Designing an antibody Fv against a Bacteroidota DUF4160 domain-containing protein

The binder covers a lysine-rich surface on this DUF4160 domain-containing protein, made up of a loop, the helix it leads into and a neighboring strand.

Target sequence: MPTFYVIDGVKIQLFFRDHNPPHFHAEFAEYKALIRIDDRQVLEGKLPKNKQKKILTWAKEHQEELMEIWLELQMTDED

Starting Fv: VH: QVQLKESGPGLVAPSQSLSITCTVSGFSLTSYAVNWIRQPPGKGLEWLGMIGGAGWTSYNSALKSRLSITKDNSKSQVFLKMNSLQTDDTARYYCAREEKIDEYDDTIAYWGQGTLVTVSA VL: DIQMTQTTSSLSASLGDRVTISCRASHDIDKYVNWYQQKPDGTLKLLIYYASKLYSGVPSRFSGSGSGTDYSLTISNLEQEDVATYFCQQDDIDPYTFGGGTKLEIK

Computed backbone of the complex, before any changes:
């Protein structure tokens, strides 16, 4: 599992060759969400509110880092 | 000004399907989640589900097999469909928009007036 | 699912009274509790969000409190326009759930 971070018990995952738009997966217990990197829009799913608020705040602060990881994961099989 | 208005069939026979349209104004459906809530006569409120700005849906698990929530962003309309109606599906059906309380936190704040649906032979 | 319980279904009070409506969650919901007023004509309005925060345009005689599983709405200086049914609602975890409601009447 390509977990890059664990924030307050929430796993932040980015996947090889994942579909657009650029997003990350957040997982806490049975809850899952897909969150767009660019603006933190929740694309799918939902976490408990206190967890989701922490993740969205964190993701804003780490937007460039998340985008760099996303791009590397899409480009690794092109060269 | 934010407004929501439900439009439904009024009377529906058992075993048929319910279709309700929520027409919104004063905001974009791409930016705000819309929820569906119902209230049987003389009873409390039951959350049915929601559709988010990006189009993701969440449903009350007790009703999930019978519910579908969709929308048309360009027409400013949200649609509720419920299959296999029974008499205990008689209720006033509301659509309601979330308000952004802070950057990442929302609360249901704007309600339509509701539309009464009676399920009777 | 989180069950929200309002054990008092009906409440009768006099103008000018202070009333408190209780709500209990089956699990800790971290103050993600909202309070709604439903007037007799069926219209719904948000009063309180996040357990204790007053929504814009709501009279300050409404207040909320609580934490963990125990929450309450207080109406001070009761007025005739406060005749309504009051619902607590949790929005921490899907599905969102409502209390059974407390109907307030003026005697």
């Amino acid at each position: 599992m390509p977990t890059f971070y664990v924030i307050d018990g929430v796993k932040i995952q980015l996947f090889f060759r994942d579909h657009n738009p650029p997003h990350f997966h957040a997982e806490f217990a049975e809850y899952k969400a897909l969150i767009r990197i660019d603006d933190r829009q929740v694309l799918e799913g939902k976490l408990p509110k206190n967890k989701q608020k922490k993740i969205l705040t964190w993701a804003k602060e780490h937007q460039e880092e998340l985008m760099e990881i996303w791009l590397e994961l899409q480009m690794t099989d092109e060269d | 000004q934010v407004q929501l208005k439900e439009s439904g069939p009024g009377l529906v026979a058992p075993s048929q399907s319910l279709s309700i349209t929520c027409t919104v104004s004063g905001f974009s459906l791409t930016s705000y989640a819309v929820n569906w809530i119902r209230q049987p006569p003389g009873k409390g409120l039951e959350w049915l589900g929601m559709i988010g700005g990006a189009g993701w849906t969440s449903y009350n698990s007790a009703l999930k097999s019978r519910l579908s929530i969709t929308k048309d962003n360009s027409k400013s309309q949200v649609f509720l469909k419920m299959n296999s109606l029974q008499t205990d599906d008689t209720a006033r059906y509301y659509c309601a928009r979330e308000e952004k309380i802070d950057e990442y936190d929302d609360t249901i704040a704007y309600w339509g007036q509701g539309t009464l649906v009676t399920v009777s032979a | 699912d989180i069950q929200m319980t309002q054990t008092t279904s009906s409440l009768s009070a006099s103008l000018g009274d202070r009333v408190t409506i209780s709500c209990r969650a089956s699990h800790d919901i971290d103050k993600y509790v909202n309070w709604y007023q439903q007037k007799p004509d069926g219209t719904l309005k948000l009063l309180i969000y996040y357990a204790s925060k007053l929504y814009s345009g709501v009279p300050s005689r409404f207040s909320g409190s609580g934490s963990g599983t125990d929450y309450s709405l207080t109406i001070s200086n009761l007025e005739q326009e406060d005749v309504a049914t009051y619902f607590c609602q949790q929005d921490d975890i899907d599905p969102y759930t409502f209390g059974g409601g407390t109907k307030l009447e003026i005697k």

The structures here are computed, so read every effect on binding as a prediction, not a measurement. Numbering is sequential along each chain. Binder residues are marked VH or VL, and unmarked residues belong to the target.

At the start, CDR-H2 lies against Q41, E44 and G45, CDR-H3 reaches along the helix from K49 to K60, and CDR-L3 meets Y31, K46, P48 and K49. Each candidate is built on, and compared with, the best design so far, called the reference.

1. VH W56Y leaves predicted binding essentially unchanged. The tryptophan in CDR-H2 rests against E44 and G45, and tyrosine does the same while adding a hydrogen bond to the G45 backbone. In this pose either ring seems adequate to cover the loop. The starting design remains the reference.

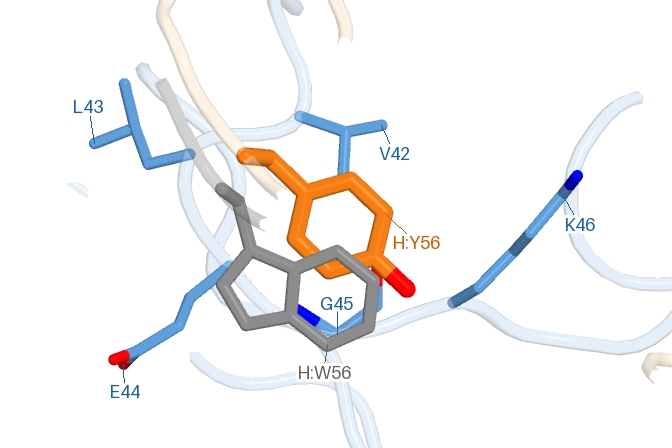
VH W56Y beside target residues V42 to K46, with the old side chain gray, the new one orange and the target's residues blue. Throughout, dashed lines are the polar contacts of just the one model drawn; the description keeps to bonds found in a majority of the models.

2. With VH Y104F and VL D94L together, predicted binding is greatly improved. In CDR-H3, phenylalanine gives up the tyrosine's hydrogen bond to R40 and contact with T57, stays against L56, and bonds to Q52 through its backbone. In CDR-L3, leucine trades a salt bridge with K46 for packing against K46 and Y31, plus a backbone hydrogen bond to Y31. A lysine's hydrocarbon stem and a tyrosine ring plausibly make good neighbors for leucine. The Fv also repositions, bringing VH M50 onto K46 and the backbones of VH G53 and VH A54 onto E44, while VH D102 loses its salt bridge to K53. Neither swap can take sole credit, and both enter the reference.

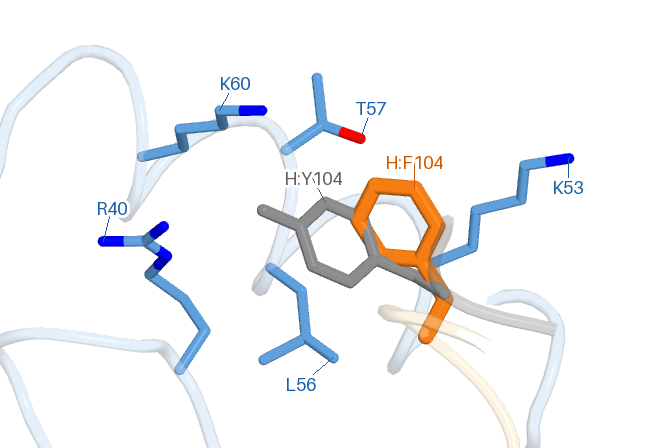
VH Y104F with target residues R40, K53, L56, T57 and K60.

3. VH W56D is computed to be strongly unfavorable. The tryptophan now spans K32, L34, E44 and G45, whereas aspartate touches only L43. The binder moves, and CDR-H2 loses backbone bonds to E44. Removing the broad ring is the likely cause, and a negative charge near E44 may add to the cost.

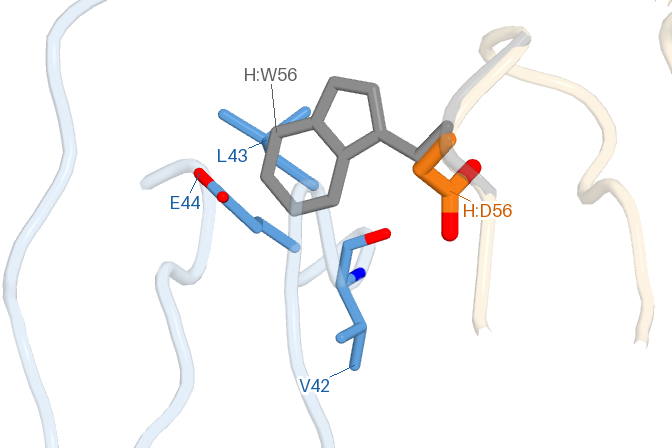
VH W56D with target residues V42, L43 and E44, the two designs superposed.

4. VH D106W is expected to enhance affinity. Both residues bond to K49 through the CDR-H3 backbone, so direct contacts do not explain the gain. Nearby, VH K100 and the VH E103 backbone form hydrogen bonds to Q41, and VH F104 settles against R40, although VL Y96 loses its bond to K46. The tryptophan may help by adjusting its own loop. It is carried forward.

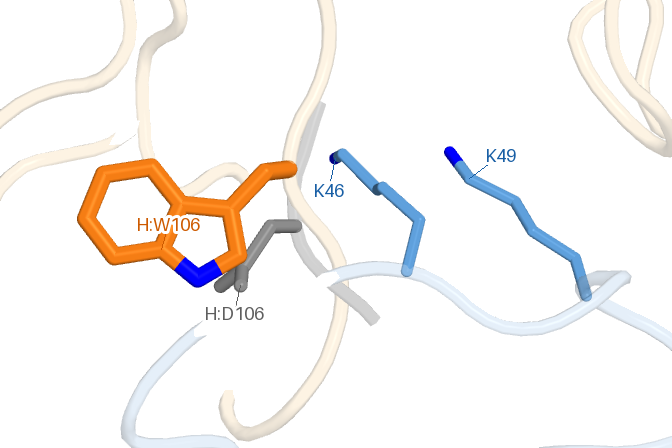
VH D106W near target residues K46 and K49.

5. Pairing VH F104Y with VL D92L makes no clear difference to predicted binding. Tyrosine regains its hydrogen bond to R40 and lies along more of the helix. Leucine keeps the backbone pairing with K49 but replaces the aspartate's hydrogen bonds to K49 and N50 with packing against P48 and N50. A gain and a loss may cancel, or both swaps may be nearly neutral. Neither is kept.

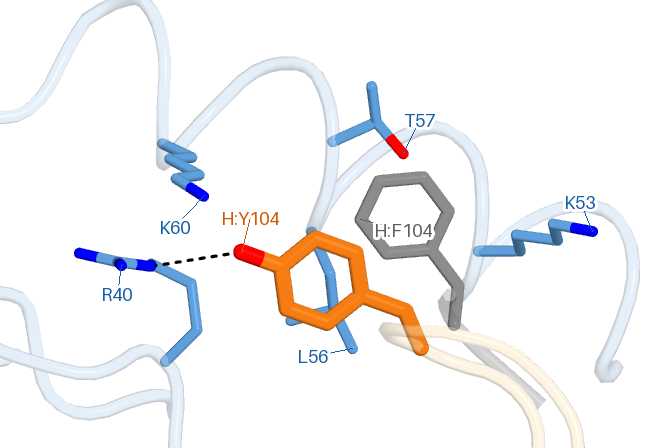
VH F104Y in an overlay with target residues R40, K53, L56, T57 and K60.

6. A candidate carrying VH F104V and VL Y50F is much less likely to bind, by the model. Valine reaches K53 and L56 but lacks the contacts with R40 and Q52. In CDR-L2, the tyrosine only grazes K53, and phenylalanine finds no lasting partner. The pose changes and CDR-H2 loses bonds to E44. The smaller side chain at VH 104 is a reasonable suspect, though the pair does not isolate it.

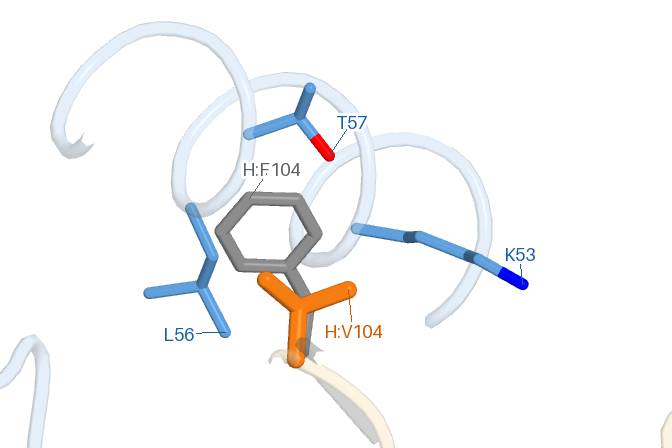
VH F104V in an overlay with target residues K53, L56 and T57.

7. VL D92V reduces predicted binding. The backbone pairing with K49 survives, but valine cannot reproduce the aspartate's hydrogen bonds to N50 and to the backbone of K49 and N50. These residues begin a helix, where exposed amide groups typically welcome a carboxylate. A recovered bond from VL Y96 to K46 apparently does not compensate.

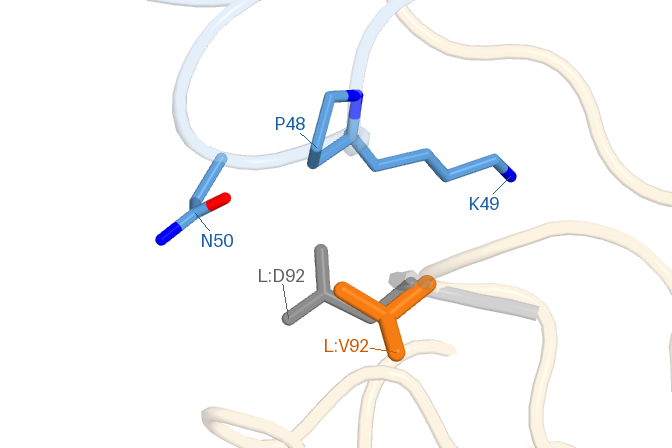
VL D92V beside target residues P48, K49 and N50.

8. Combining VH G52D with VL Y96G is expected to reduce affinity sharply. In CDR-H2, the glycine's faint contact with E44 becomes an equally faint one between aspartate and V42. In CDR-L3, removing the ring ends a light touch on K46. The Fv shifts, losing the VH M50 contact with K46 and backbone bonds to E44. One or both original residues may matter mainly for loop shape.

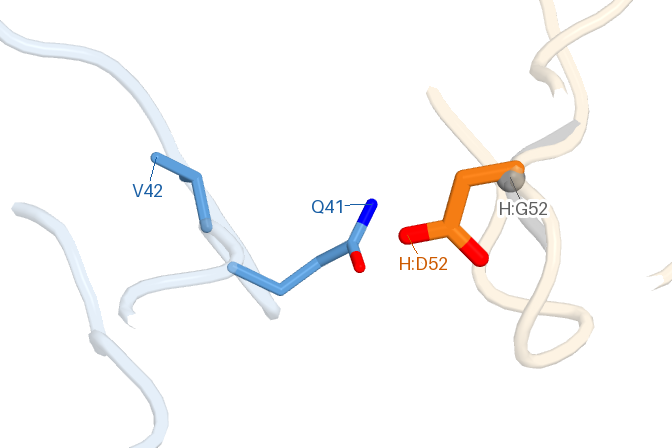
VH G52D with target residues Q41 and V42, the two designs superposed.

9. For VH G52Y with VH K100S, predicted binding is greatly reduced. Tyrosine gains a hydrogen bond to the G45 backbone, while the short serine loses the lysine's bond to Q41. Again the binder moves and CDR-H2 loses bonds to E44. There may be little room for a side chain at VH 52, but both replacements there come with a second swap.

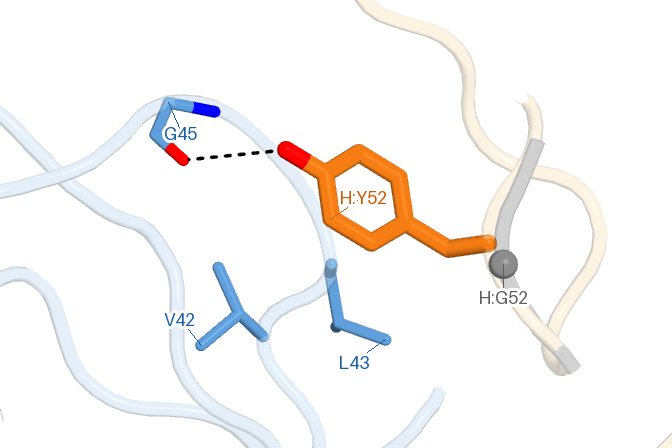
VH G52Y in an overlay with target residues V42, L43 and G45.

10. VH D105Q is computed to be unfavorable. This CDR-H3 aspartate only brushes Q52, and glutamine makes no persistent contact, so the contacts explain little. One possibility is that a negative charge is useful near K49 and K53 even without a steady salt bridge.

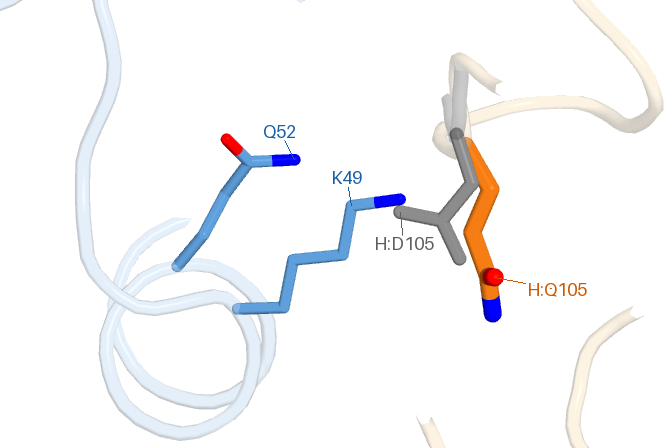
VH D105Q near target residues K49 and Q52.

11. VL I93V plus VL L94V makes the Fv less likely to bind, by the model. At VL 93, either side chain rests on P48. At VL 94, valine still meets Y31 but loses the leucine's packing against K46 and its backbone bond to Y31. The shorter, beta-branched residue seems unable to span both partners.

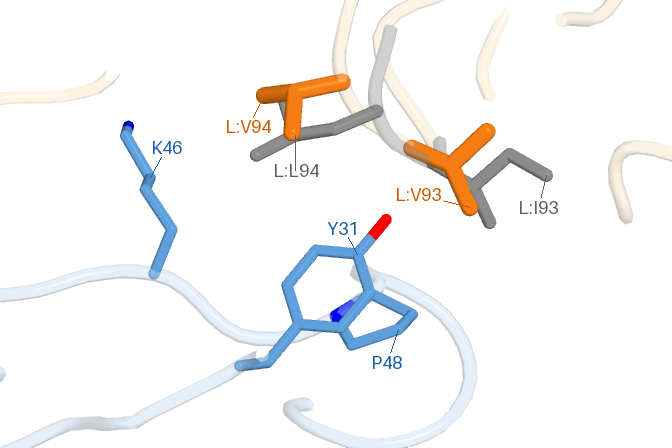
VL I93V and VL L94V with target residues Y31, K46 and P48.

12. Swapping in VL Y32P and VL D92Y lowers predicted binding. Proline in CDR-L1 still touches K49. The new tyrosine in CDR-L3 lies against P48 and retains the backbone pairing with K49, but the aspartate's side-chain hydrogen bonds are gone. The Fv shifts, taking VH W56 off K32 and G45. Lost polar contacts, a backbone constrained by proline, or both could be responsible.

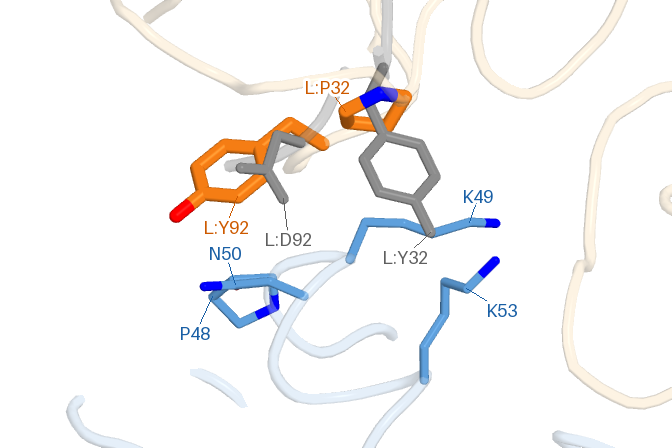
VL Y32P and VL D92Y with target residues P48, K49, N50 and K53.

13. VH W56F is expected to reduce affinity substantially. Like aspartate at this position, phenylalanine ends up against L43 in an altered pose, without the tryptophan's contacts from K32 to G45. An aromatic ring alone is apparently not enough. Tyrosine is tolerated in candidate 1, but that is in the starting pose, where tryptophan does not yet reach the strand.

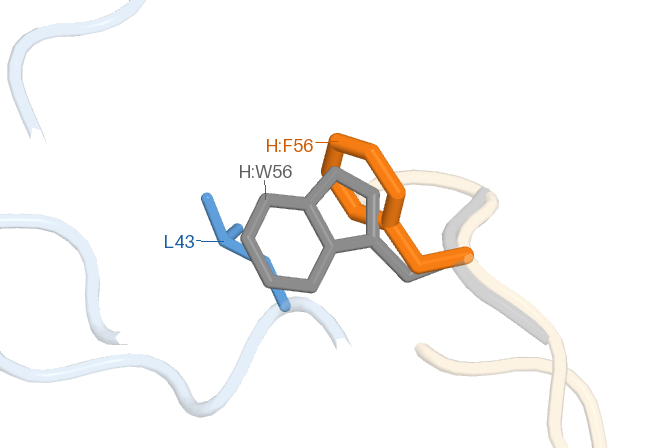
VH W56F with target residue L43, the two designs superposed.

14. VL D91Y is computed to be highly unfavorable. The CDR-L3 aspartate sits against K49 and forms a salt bridge with it. The candidate cannot be placed reliably on the target, so its contacts are unknown. A bulky neutral ring would remove the charge pairing and might also crowd the lysine.

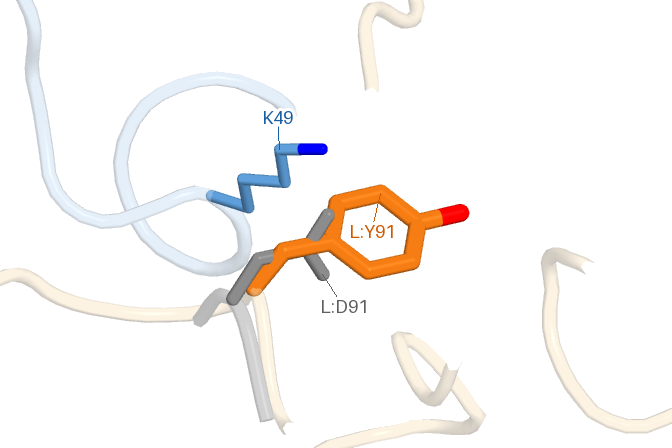
VL D91Y drawn on the reference pose beside target residue K49.

15. With VL I93V alone, predicted binding is improved. Valine keeps the contact with P48, and across the interface VH W56 adds one with A33. These small differences do not clearly account for the gain. Since candidate 11 comes from the same reference, its loss now points to VL L94V, at least in that pairing. VL I93V joins the reference.

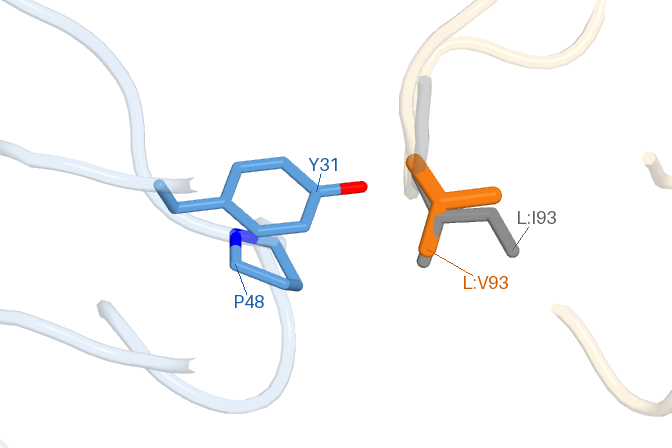
VL I93V near target residues Y31 and P48.

16. VL L94R leaves the Fv far less likely to bind, by the model. Leucine fits against Y31 and K46, while the arginine candidate yields no dependable pose to inspect. A long, positive side chain next to K46 probably brings both repulsion and a poor fit.

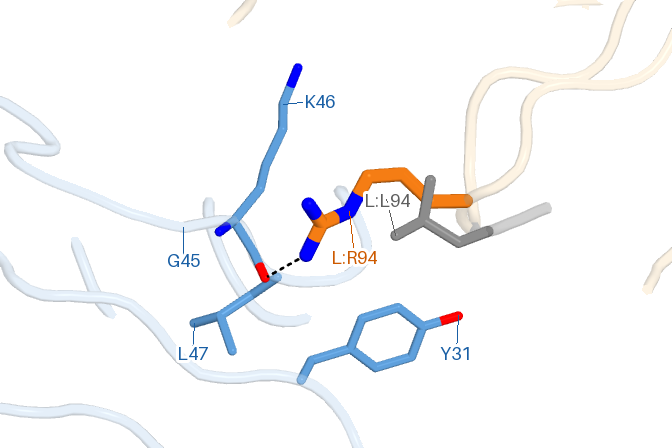
VL L94R with target residues Y31, G45, K46 and L47.

17. Predicted binding is reduced by VL D92N. Asparagine preserves the bonds to the backbone of K49 and N50 but drops the additional hydrogen bond to N50. Farther away, CDR-H2 loses contacts with E44 and K46 as CDR-H3 gains them with T57 and K60. Since the two side chains are similar in shape, the aspartate's charge seems to contribute.

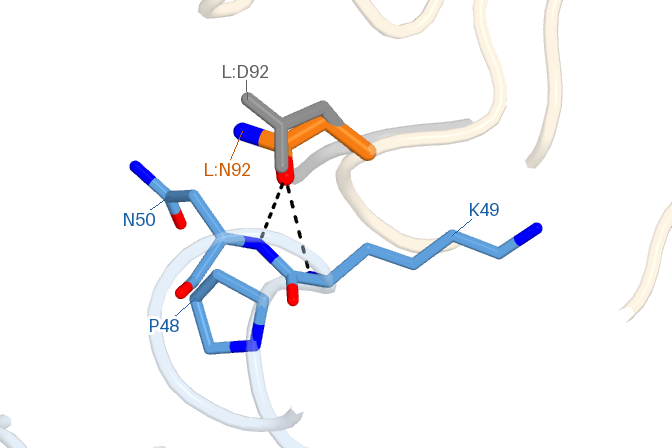
VL D92N beside target residues P48, K49 and N50.

18. VH W106E together with VL D92N is computed to be unfavorable. Glutamate retains the backbone bond to K49, and asparagine holds on to K49 but no longer bonds to N50. The binder slides, bringing VH A54 and VH W56 against L43 at the expense of bonds to E44. VL D92N is already unfavorable alone, so the glutamate's own effect is unclear. The reference stands.

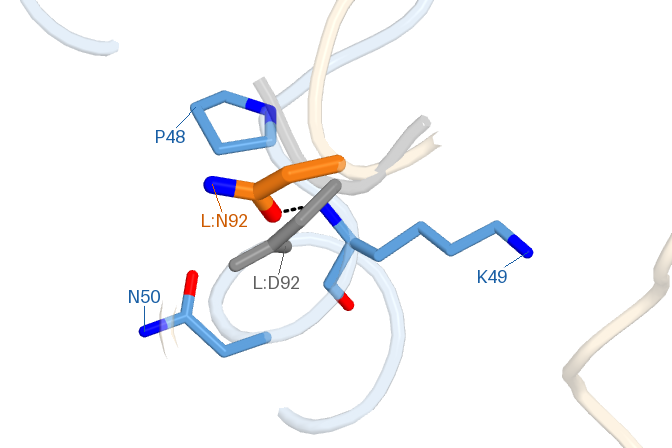
The VL D92N swap of this pair, with target residues P48, K49 and N50.

The best design overall is candidate 15, which carries VH Y104F, VH D106W, VL I93V and VL D94L. Its predicted binding is greatly improved over the start, and its interface is modeled with confidence.

Final Fv: VH: QVQLKESGPGLVAPSQSLSITCTVSGFSLTSYAVNWIRQPPGKGLEWLGMIGGAGWTSYNSALKSRLSITKDNSKSQVFLKMNSLQTDDTARYYCAREEKIDEFDWTIAYWGQGTLVTVSA VL: DIQMTQTTSSLSASLGDRVTISCRASHDIDKYVNWYQQKPDGTLKLLIYYASKLYSGVPSRFSGSGSGTDYSLTISNLEQEDVATYFCQQDDVLPYTFGGGTKLEIK

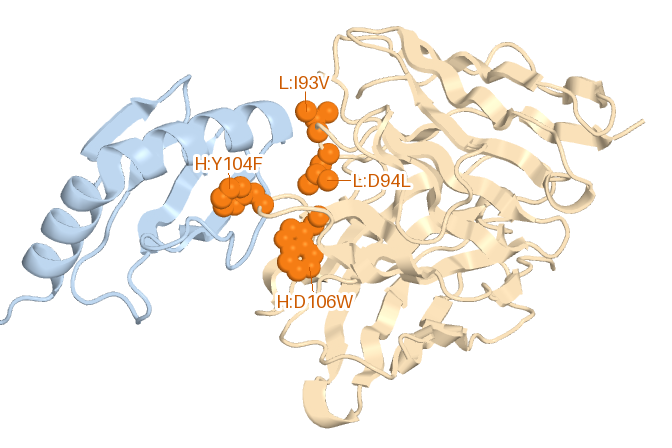
The whole final complex, with the target pale blue, the binder pale orange and the side chains that differ from the start as orange spheres.

The predictions favor acidic side chains where the target's helix begins: VL D91 to pair with K49, and VL D92 to hydrogen bond with K49 and N50. Farther along, VH D105 bonds to Q52 and VL D30 pairs with K53 in the final model. Around K46 they favor mixed chemistry, with VL L94 and VH M50 packing against the lysine while VH E98 and VL Y96 supply polar partners. VL 94 appears to need leucine's reach to cover Y31 and K46 together, whereas the smaller valine suits VL 93 against P48.

In VH, the favored arrangement has tryptophan at position 56 spanning the target's strand and loop, with the CDR-H2 backbone bonded to E44. An aromatic ring at VH 104 suits R40 and L56, and tryptophan at VH 106 seems to help indirectly.

The predictions argue against shrinking VH W56 in this pose, neutralizing VL D91, VL D92 or VH D105, and placing a positive charge at VL 94. More tentatively, they favor leaving glycine at VH 52. Be especially wary of swaps that cost CDR-H2 its hold on both E44 and K46, because new contacts toward T57 and K60 repeatedly fail to make up the loss in predicted binding.